# Mutating a nanobody against an Aureobasidium cupin

The target was a cupin 2 conserved barrel domain-containing protein from Aureobasidium.

Target sequence: MAPKSRKEAEAEVRGWGFSHVFTWTDRPNAHYPPHTHAGVTTHLVLKGSLTLTYPDDPDPRKEQCHVGDRFDVDANKCHEVWIGPEGCTYVIGE

Starting nanobody, numbered sequentially: DVQLVESGGGLVQPGGSLRLSCAYSGSTSGIQYVDWYRQAPGKERELVAGIPVEGYSYADSTNYADSVKGRFTISRDSAKNTVYLQMNSLKPEDTAVYYCNAQKNVDLELYDYWGQGTQVTVSS

Backbone model:
Amino acid sequence: MAPKSRKEAEAEVRGWGFSHVFTWTDRPNAHYPPHTHAGVTTHLVLKGSLTLTYPDDPDPRKEQCHVGDRFDVDANKCHEVWIGPEGCTYVIGE
Amino acid sequence: DVQLVESGGGLVQPGGSLRLSCAYSGSTSGIQYVDWYRQAPGKERELVAGIPVEGYSYADSTNYADSVKGRFTISRDSAKNTVYLQMNSLKPEDTAVYYCNAQKNVDLELYDYWGQGTQVTVSS
Repeated sequence: MAPKSRKEAEAEVRGWGFSHVFTWTDRPNAHYPPHTHAGVTTHLVLKGSLTLTYPDDPDPRKEQCHVGDRFDVDANKCHEVWIGPEGCTYVIGE
Repeated sequence: DVQLVESGGGLVQPGGSLRLSCAYSGSTSGIQYVDWYRQAPGKERELVAGIPVEGYSYADSTNYADSVKGRFTISRDSAKNTVYLQMNSLKPEDTAVYYCNAQKNVDLELYDYWGQGTQVTVSS
């Protein structure tokens, strides 16, 4: 399966209704400790992988995201992220 | 493509302070990280501090080498396309050439761009 280009992916995320859309690449094995942001955010993975958890959920589980996966984080929802060993490139909408 | 110019190095006595500047210019769209590295004679280049330069939600994710925590502060001025390294309580062990590095996202990859370096010498 051919990877989606940055321009195509950013257009798709804008089509989902997000006004601020950009592509971000995290370095291998980066760790985002539990945190929140004020608005809803979306993420569309283009390269690499990450693992996501919601530590404040009653029975928190780790979810892996790979190329083509989308995940959204609700406003003020606490989440934690581990970036895979090859890094991760994703489009962010907020 | 991207040009990086370091300034602010010099000779200082132990306990002194210096502020390094890294001005980046050229094709700067897509720069995500600016890091300071240093290299002492006979040693490998090592990361000193790094800062994301895009307004992503995790903008407070600066990082520091253990040897400089509490003494050095990295900051940015986006209006000037400049990243600063404030170096306080300098020690002879901080003597090195300090290099600025920018990582730019081109399509789906991060590419490195290096400045020429600025000498910092901490000596009585």

All structures and effects on binding described here were computed, not measured in experiments.

## 1. Q32W and Q103L

The starting nanobody served as the first template. Its CDR1 residue Q32 lay against target W24 and hydrogen-bonded to the backbone of T25, while Q103 in CDR3 hydrogen-bonded to target R27. Predicted binding after Q32W and Q103L deteriorated sharply. The complex could not be modelled reliably. Losing polar side chains may have mattered, but the two effects could not be separated.

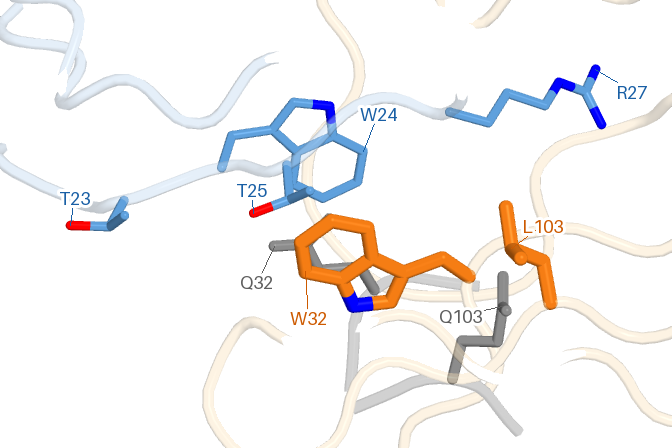
Q32W and Q103L near target T23, W24, T25 and R27, with old side chains gray, new ones orange and target residues blue. Each close-up shows one of several predicted models, with close polar atoms joined by dashes; the description keeps to bonds found in a majority of the models.

## 2. D35F

Binder D35, in CDR1, formed a salt bridge with R27 in a target loop. With D35F, the nanobody was expected to bind worse. No dependable binding geometry emerged. A bulky, neutral ring probably made a poor substitute for a carboxylate facing arginine.

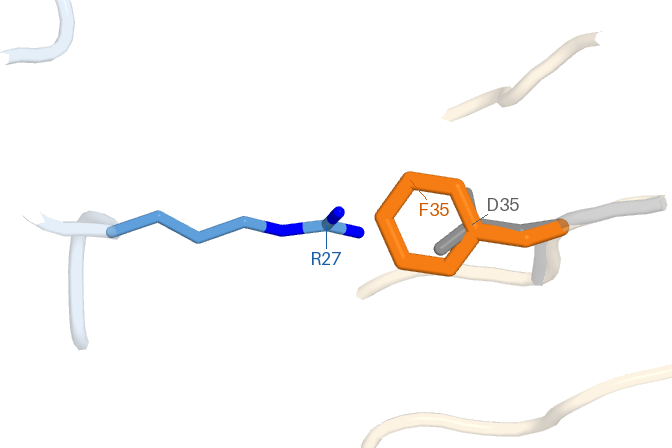
D35F beside target R27, with the variant laid onto the earlier design's pose.

## 3. Y33F, Y56W and L110I

Binder Y33 touched target W24 and R27 and hydrogen-bonded to the T25 backbone. In CDR2, Y56 met target F22, W24 and I92, and in CDR3, L110 met T25. Against the template, Y33F, Y56W and L110I together likely lost on binding. The nanobody's placement became uncertain. All three mutations preserved side-chain class, but a missing hydroxyl, a larger ring or altered branching could each have disturbed the fit.

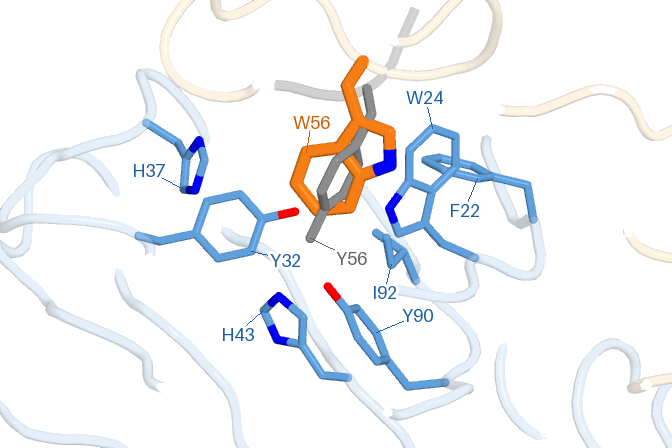
Y56W among target F22, W24, Y32, H37, H43, Y90 and I92.

## 4. D35N

D35N replaced the binder's salt-bridge partner for target R27 with a neutral amide. Computed binding deteriorated. N35 kept no stable contact with the target. Because asparagine nearly matches aspartate in shape, this result and D35F together suggested that the negative charge itself mattered.

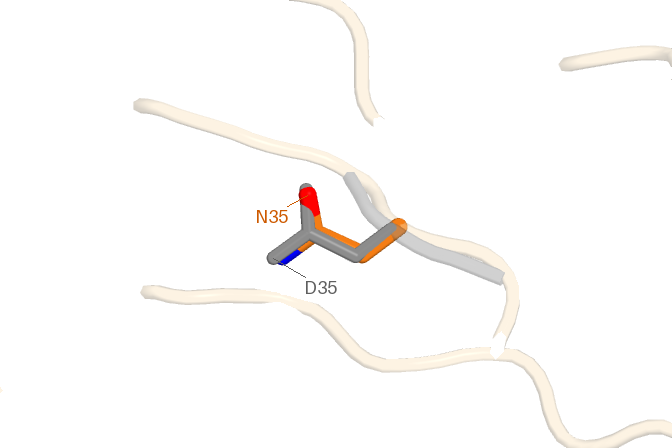
D35N, with the old binder laid onto the new pose and no target residue near enough to draw.

## 5. L110Q

Binder L110 rested against T25 on a target strand. With L110Q, the nanobody was predicted to bind worse. Its position on the target was left unresolved. Threonine offers a methyl group as well as a hydroxyl, and leucine's nonpolar contact may have suited it better than an amide did.

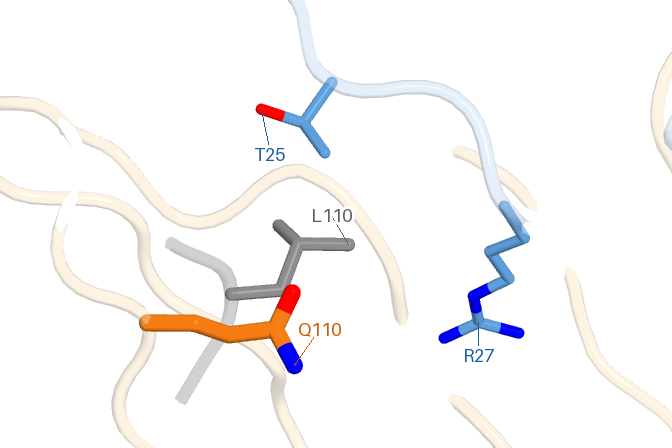
L110Q near target T25 and R27.

## 6. E109D

In CDR3, E109 formed a salt bridge with target K47. Against the template, E109D likely won on binding, and this design became the new template. D109 retained the bridge, while binder A59 gained contact with target Y32 and binder D107 made a backbone hydrogen bond with target R6. The shorter acid may have let the nanobody settle differently.

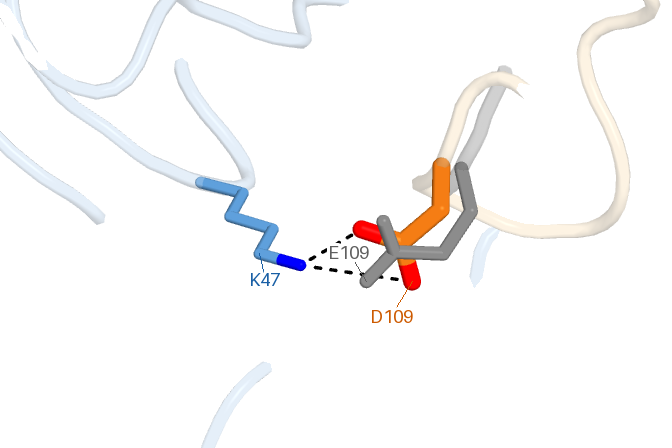
E109D beside target K47.

## 7. L108D

Binder L108, in CDR3, touched the target's strand residues L46 and T89 and shared a backbone hydrogen bond with T89. Predicted binding after L108D deteriorated greatly. No trustworthy model of the complex resulted. Aspartate probably sacrificed hydrophobic contact while placing a charge where it would be costly to strip of water.

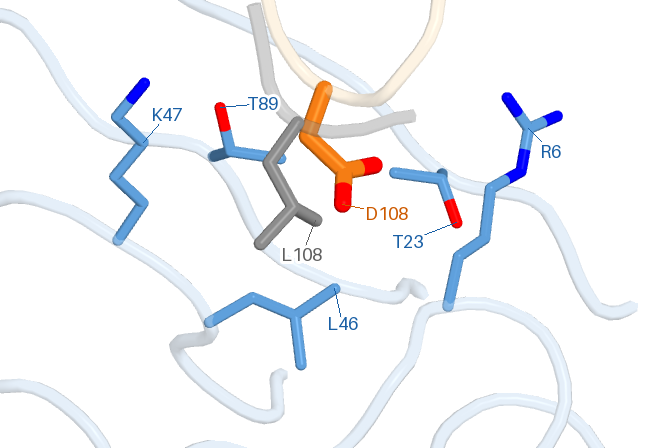
L108D near target R6, T23, L46, K47 and T89.

## 8. Y56F and D107Q

Binder Y56 now contacted target W24, Y32 and I92, and D107 had its backbone hydrogen bond with target R6. With Y56F and D107Q, the nanobody was expected to bind about equally well, and the template was kept. F56 leaned on target F22, Q107 only grazed R6 and T23, and binder L110 reached R27. Neither the tyrosine hydroxyl nor the acid seemed essential here, although opposing effects could have cancelled.

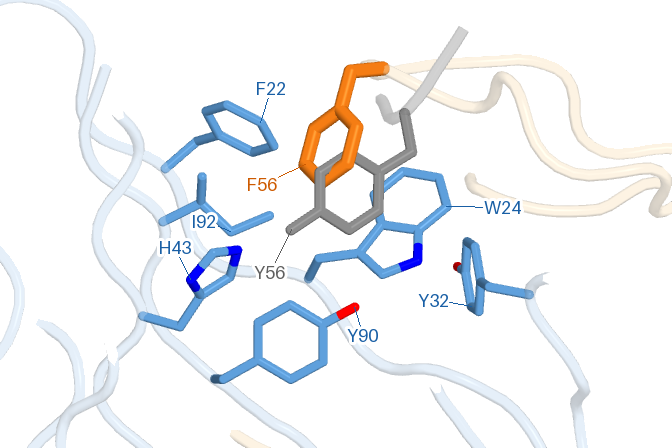
Y56F among target F22, W24, Y32, H43, Y90 and I92.

## 9. Q103R, L108R and D109S

These CDR3 positions supplied the hydrogen bond to target R27, the contacts with L46 and T89, and the salt bridge to K47, respectively. Against the template, Q103R, L108R and D109S likely lost heavily on binding. The nanobody could not be placed with confidence. Adding positive charges and removing an acid near the target's basic residues plausibly caused repulsion, though no single mutation could be blamed.

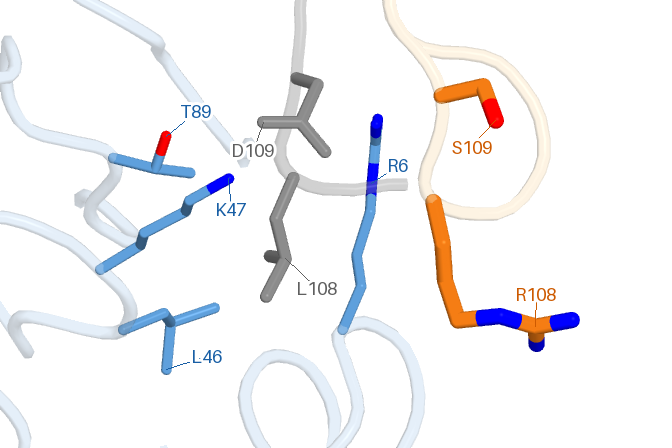
L108R and D109S near target R6, L46, K47 and T89, with the variant laid onto the earlier design's pose.

## 10. N105L

Binder N105, in CDR3, hydrogen-bonded to target T25. Modelled binding after N105L improved, and the mutation entered the template. L105 settled against target T23 and W24, while binder D107 lost its bond to R6. Nonpolar contact with this strand apparently outweighed the hydrogen bonds given up, perhaps because water competes readily for such bonds.

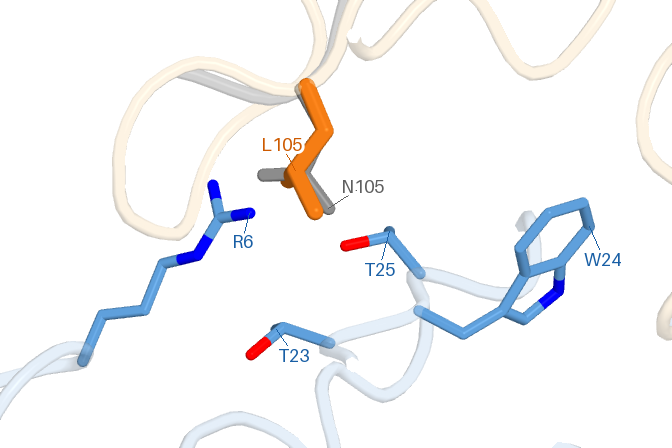
N105L near target R6, T23, W24 and T25.

## 11. D109E

Binder D109 paired with target K47, and D109E restored the original acid. The nanobody was predicted to bind about equally well, so the template retained D109. E109 kept the salt bridge and also lay against the lysine, and binder D107 regained its bond to R6. Either acid evidently served in this background. The contacts did not explain why aspartate had been favored earlier.

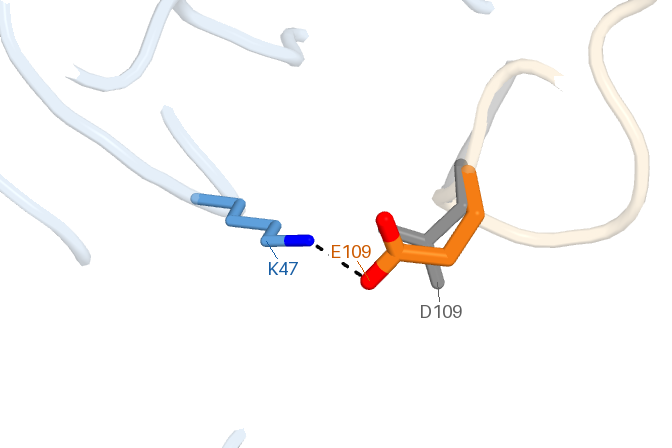
D109E beside target K47.

## 12. Q103L

Binder Q103 hydrogen-bonded to target R27, and this time it was mutated alone. Against the template, Q103L likely lost on binding. L103 still touched R27 but could not accept a hydrogen bond. In CDR2, P52 gained contact with target W24, while Y56 lost W24, Y58 lost H37 and A59 lost Y32. The amide may therefore have helped position the whole nanobody.

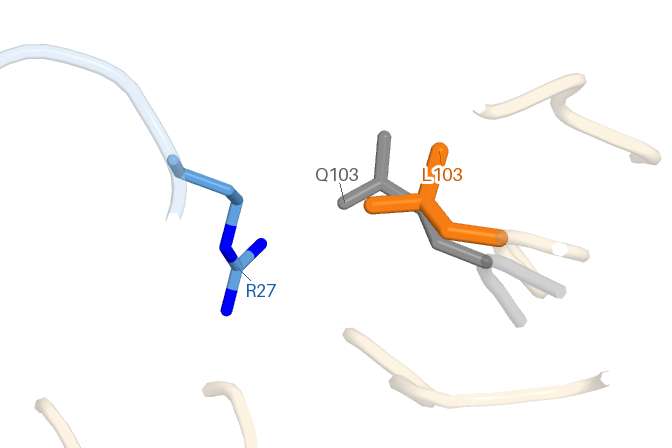
Q103L beside target R27.

## 13. P52I, V106I and L108V

In the template, neither P52 in CDR2 nor V106 in CDR3 touched the target consistently, while L108 met target L46 and T89. Predicted binding after P52I, V106I and L108V improved, and all three were carried forward. I52 reached target W24 as binder Y33 lost that contact, and I106 remained without a steady partner. V108 preserved leucine's contacts, including the backbone hydrogen bond to T89. Isoleucine against the tryptophan ring was a plausible source of the gain, but was never tested alone.

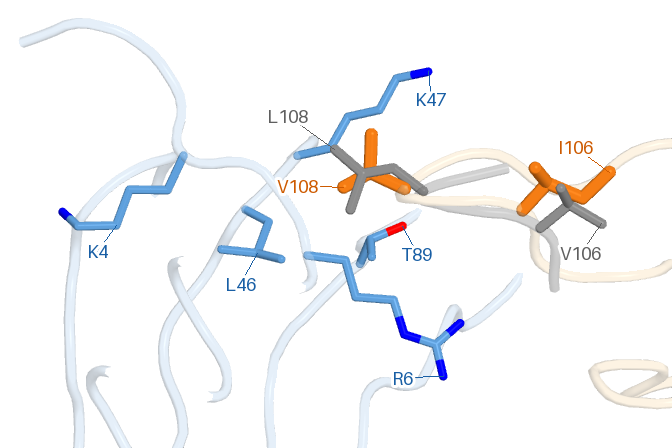
L108V and V106I near target K4, R6, L46, K47 and T89.

## 14. Q103W

Binder Q103 still held its hydrogen bond to target R27. With Q103W, the nanobody was expected to bind worse. W103 merely brushed the arginine, although binder Y33 regained target W24 and L110 reached R27. Aromatic rings can stack with arginine, but tryptophan, like leucine, lacks the hydrogen-bond acceptor that this position seemed to need.

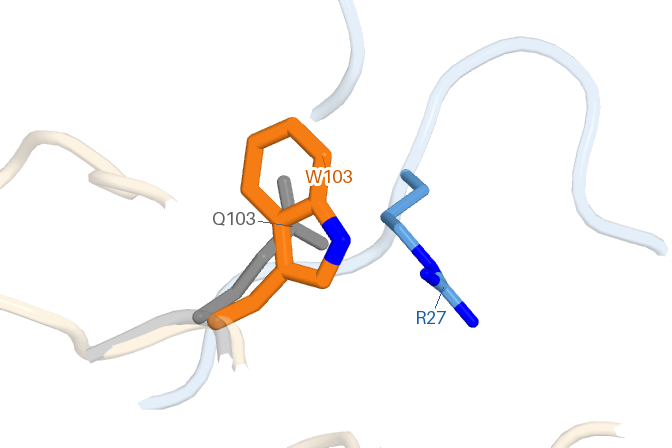
Q103W beside target R27.

## 15. G55E and S57R

Neither G55 nor S57, both in CDR2, had a lasting target contact. Against the template, G55E and S57R likely won on binding, and both were adopted. R57 formed a salt bridge with target E94, whereas E55 found no steady partner. Binder Y56 gained hydrogen bonds to target Y32 and Y90, Y58 reached I92, and L105 lost W24. The new charge pair may have anchored CDR2, though replacing a flexible glycine could also have contributed.

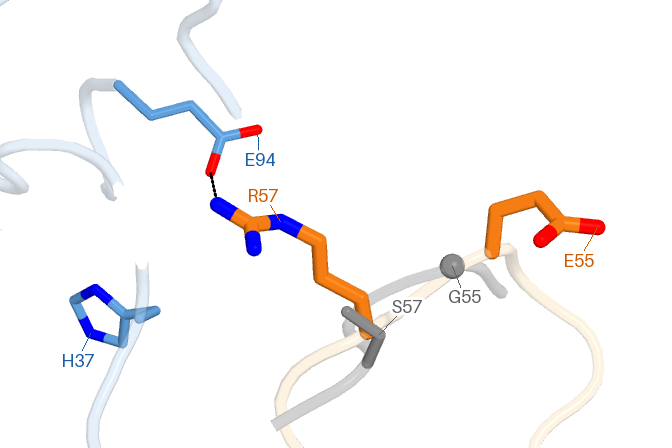
S57R and G55E near target H37 and E94.

## 16. E54D

Binder E54, in CDR2, lay along target W24. Computed binding after E54D deteriorated. D54 still touched W24, and binder R57 gained contacts with F22 and W24, but Y56 lost its hold on target W24 and Y32. With the charge unchanged, glutamate's extra methylene probably mattered, perhaps by spacing the loop so that Y56 could fit.

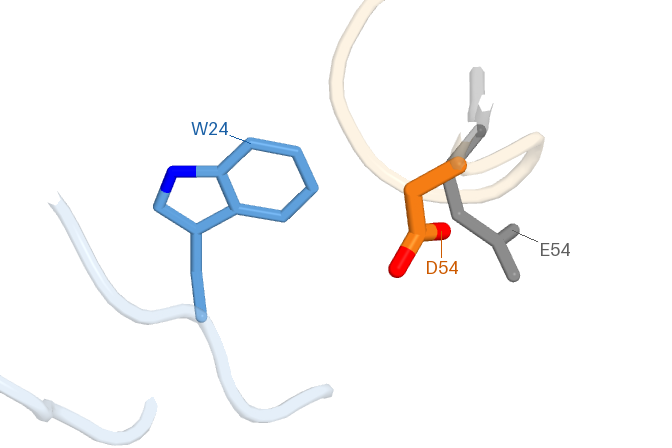
E54D beside target W24.

## 17. Y56H

Binder Y56 nestled among target F22, W24, Y32 and I92 and hydrogen-bonded to Y32 and Y90. With Y56H, the nanobody was predicted to bind worse. H56 retained only F22. Binder Y58 lost target H37 and its hydrogen bond to E94, and took over the Y32 contact from A59. Since phenylalanine had been tolerated in design 8, histidine's smaller, more polar ring may have mattered more than the missing hydroxyl.

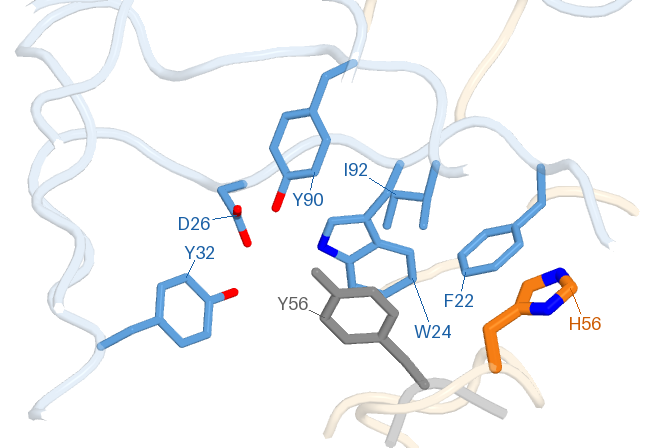
Y56H among target F22, W24, D26, Y32, Y90 and I92.

## 18. L105Y

Binder L105 rested on target T23. Against the template, L105Y likely lost on binding by a wide margin. Y105 touched target R6, T23 and T89, while binder D109 no longer lay against K47. The wider reach brought no benefit, possibly because the large, rigid ring strained the fit of CDR3.

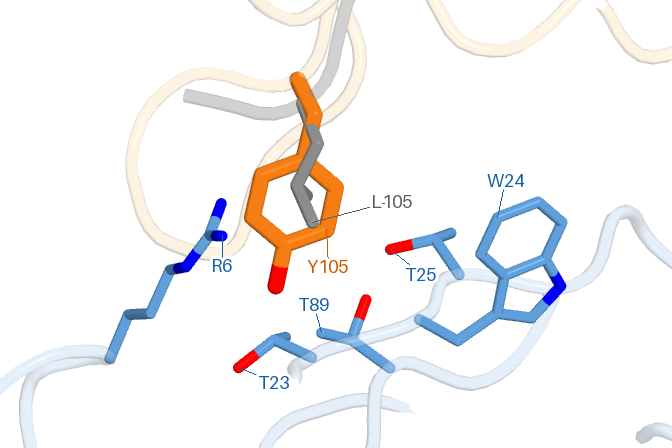
L105Y near target R6, T23, W24, T25 and T89.

## What the predictions favored

The best design overall was design 15, which carried P52I, G55E, S57R, N105L, V106I, L108V and E109D. Its complex was modelled with confidence, and it was predicted to bind far better than the starting nanobody.

Final sequence: DVQLVESGGGLVQPGGSLRLSCAYSGSTSGIQYVDWYRQAPGKERELVAGIIVEEYRYADSTNYADSVKGRFTISRDSAKNTVYLQMNSLKPEDTAVYYCNAQKLIDVDLYDYWGQGTQVTVSS

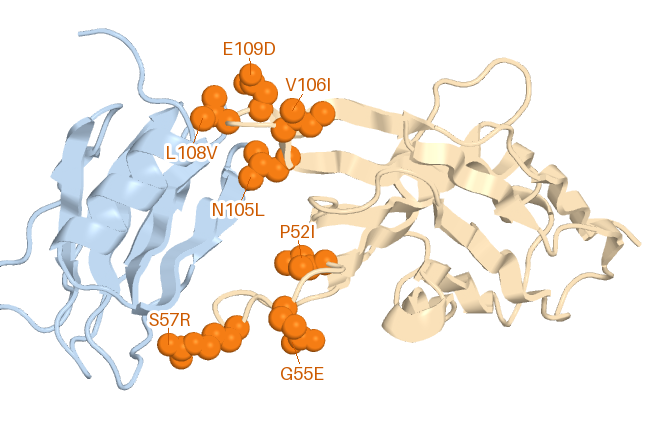
The whole final complex, with the target pale blue, the binder pale orange and side chains that differ from the start as orange spheres.

The target's strand from F22 to T25 carried much of the interface. Binder Q32, Y33, I52, E54 and Y56 gathered around its W24, with Q32 and Y33 also hydrogen-bonding to the T25 backbone. The predictions favored the longer acid at binder position 54 and a six-membered aromatic ring at 56, where tyrosine could also bond to target Y32 and Y90. Beside it, binder Y58 engaged target H37, I92 and E94.

Charged target residues were best met with complementary groups. Target R27 called for aspartate at binder position 35 and glutamine at 103, and K47 for either acid at 109. Target E94 paired with arginine at 57, a mutation tested only alongside G55E. Elsewhere in CDR3, the predictions favored aliphatic side chains: leucine at 105 against target T23, valine or leucine at 108 against L46 and T89, and leucine at 110 against T25.

The changes to avoid were neutralizing binder position 35, placing leucine or tryptophan at 103, shrinking 54 or 56, and introducing glutamine at 110. Among single mutations, the largest predicted losses came from a negative charge at 108 and a bulky ring at 105.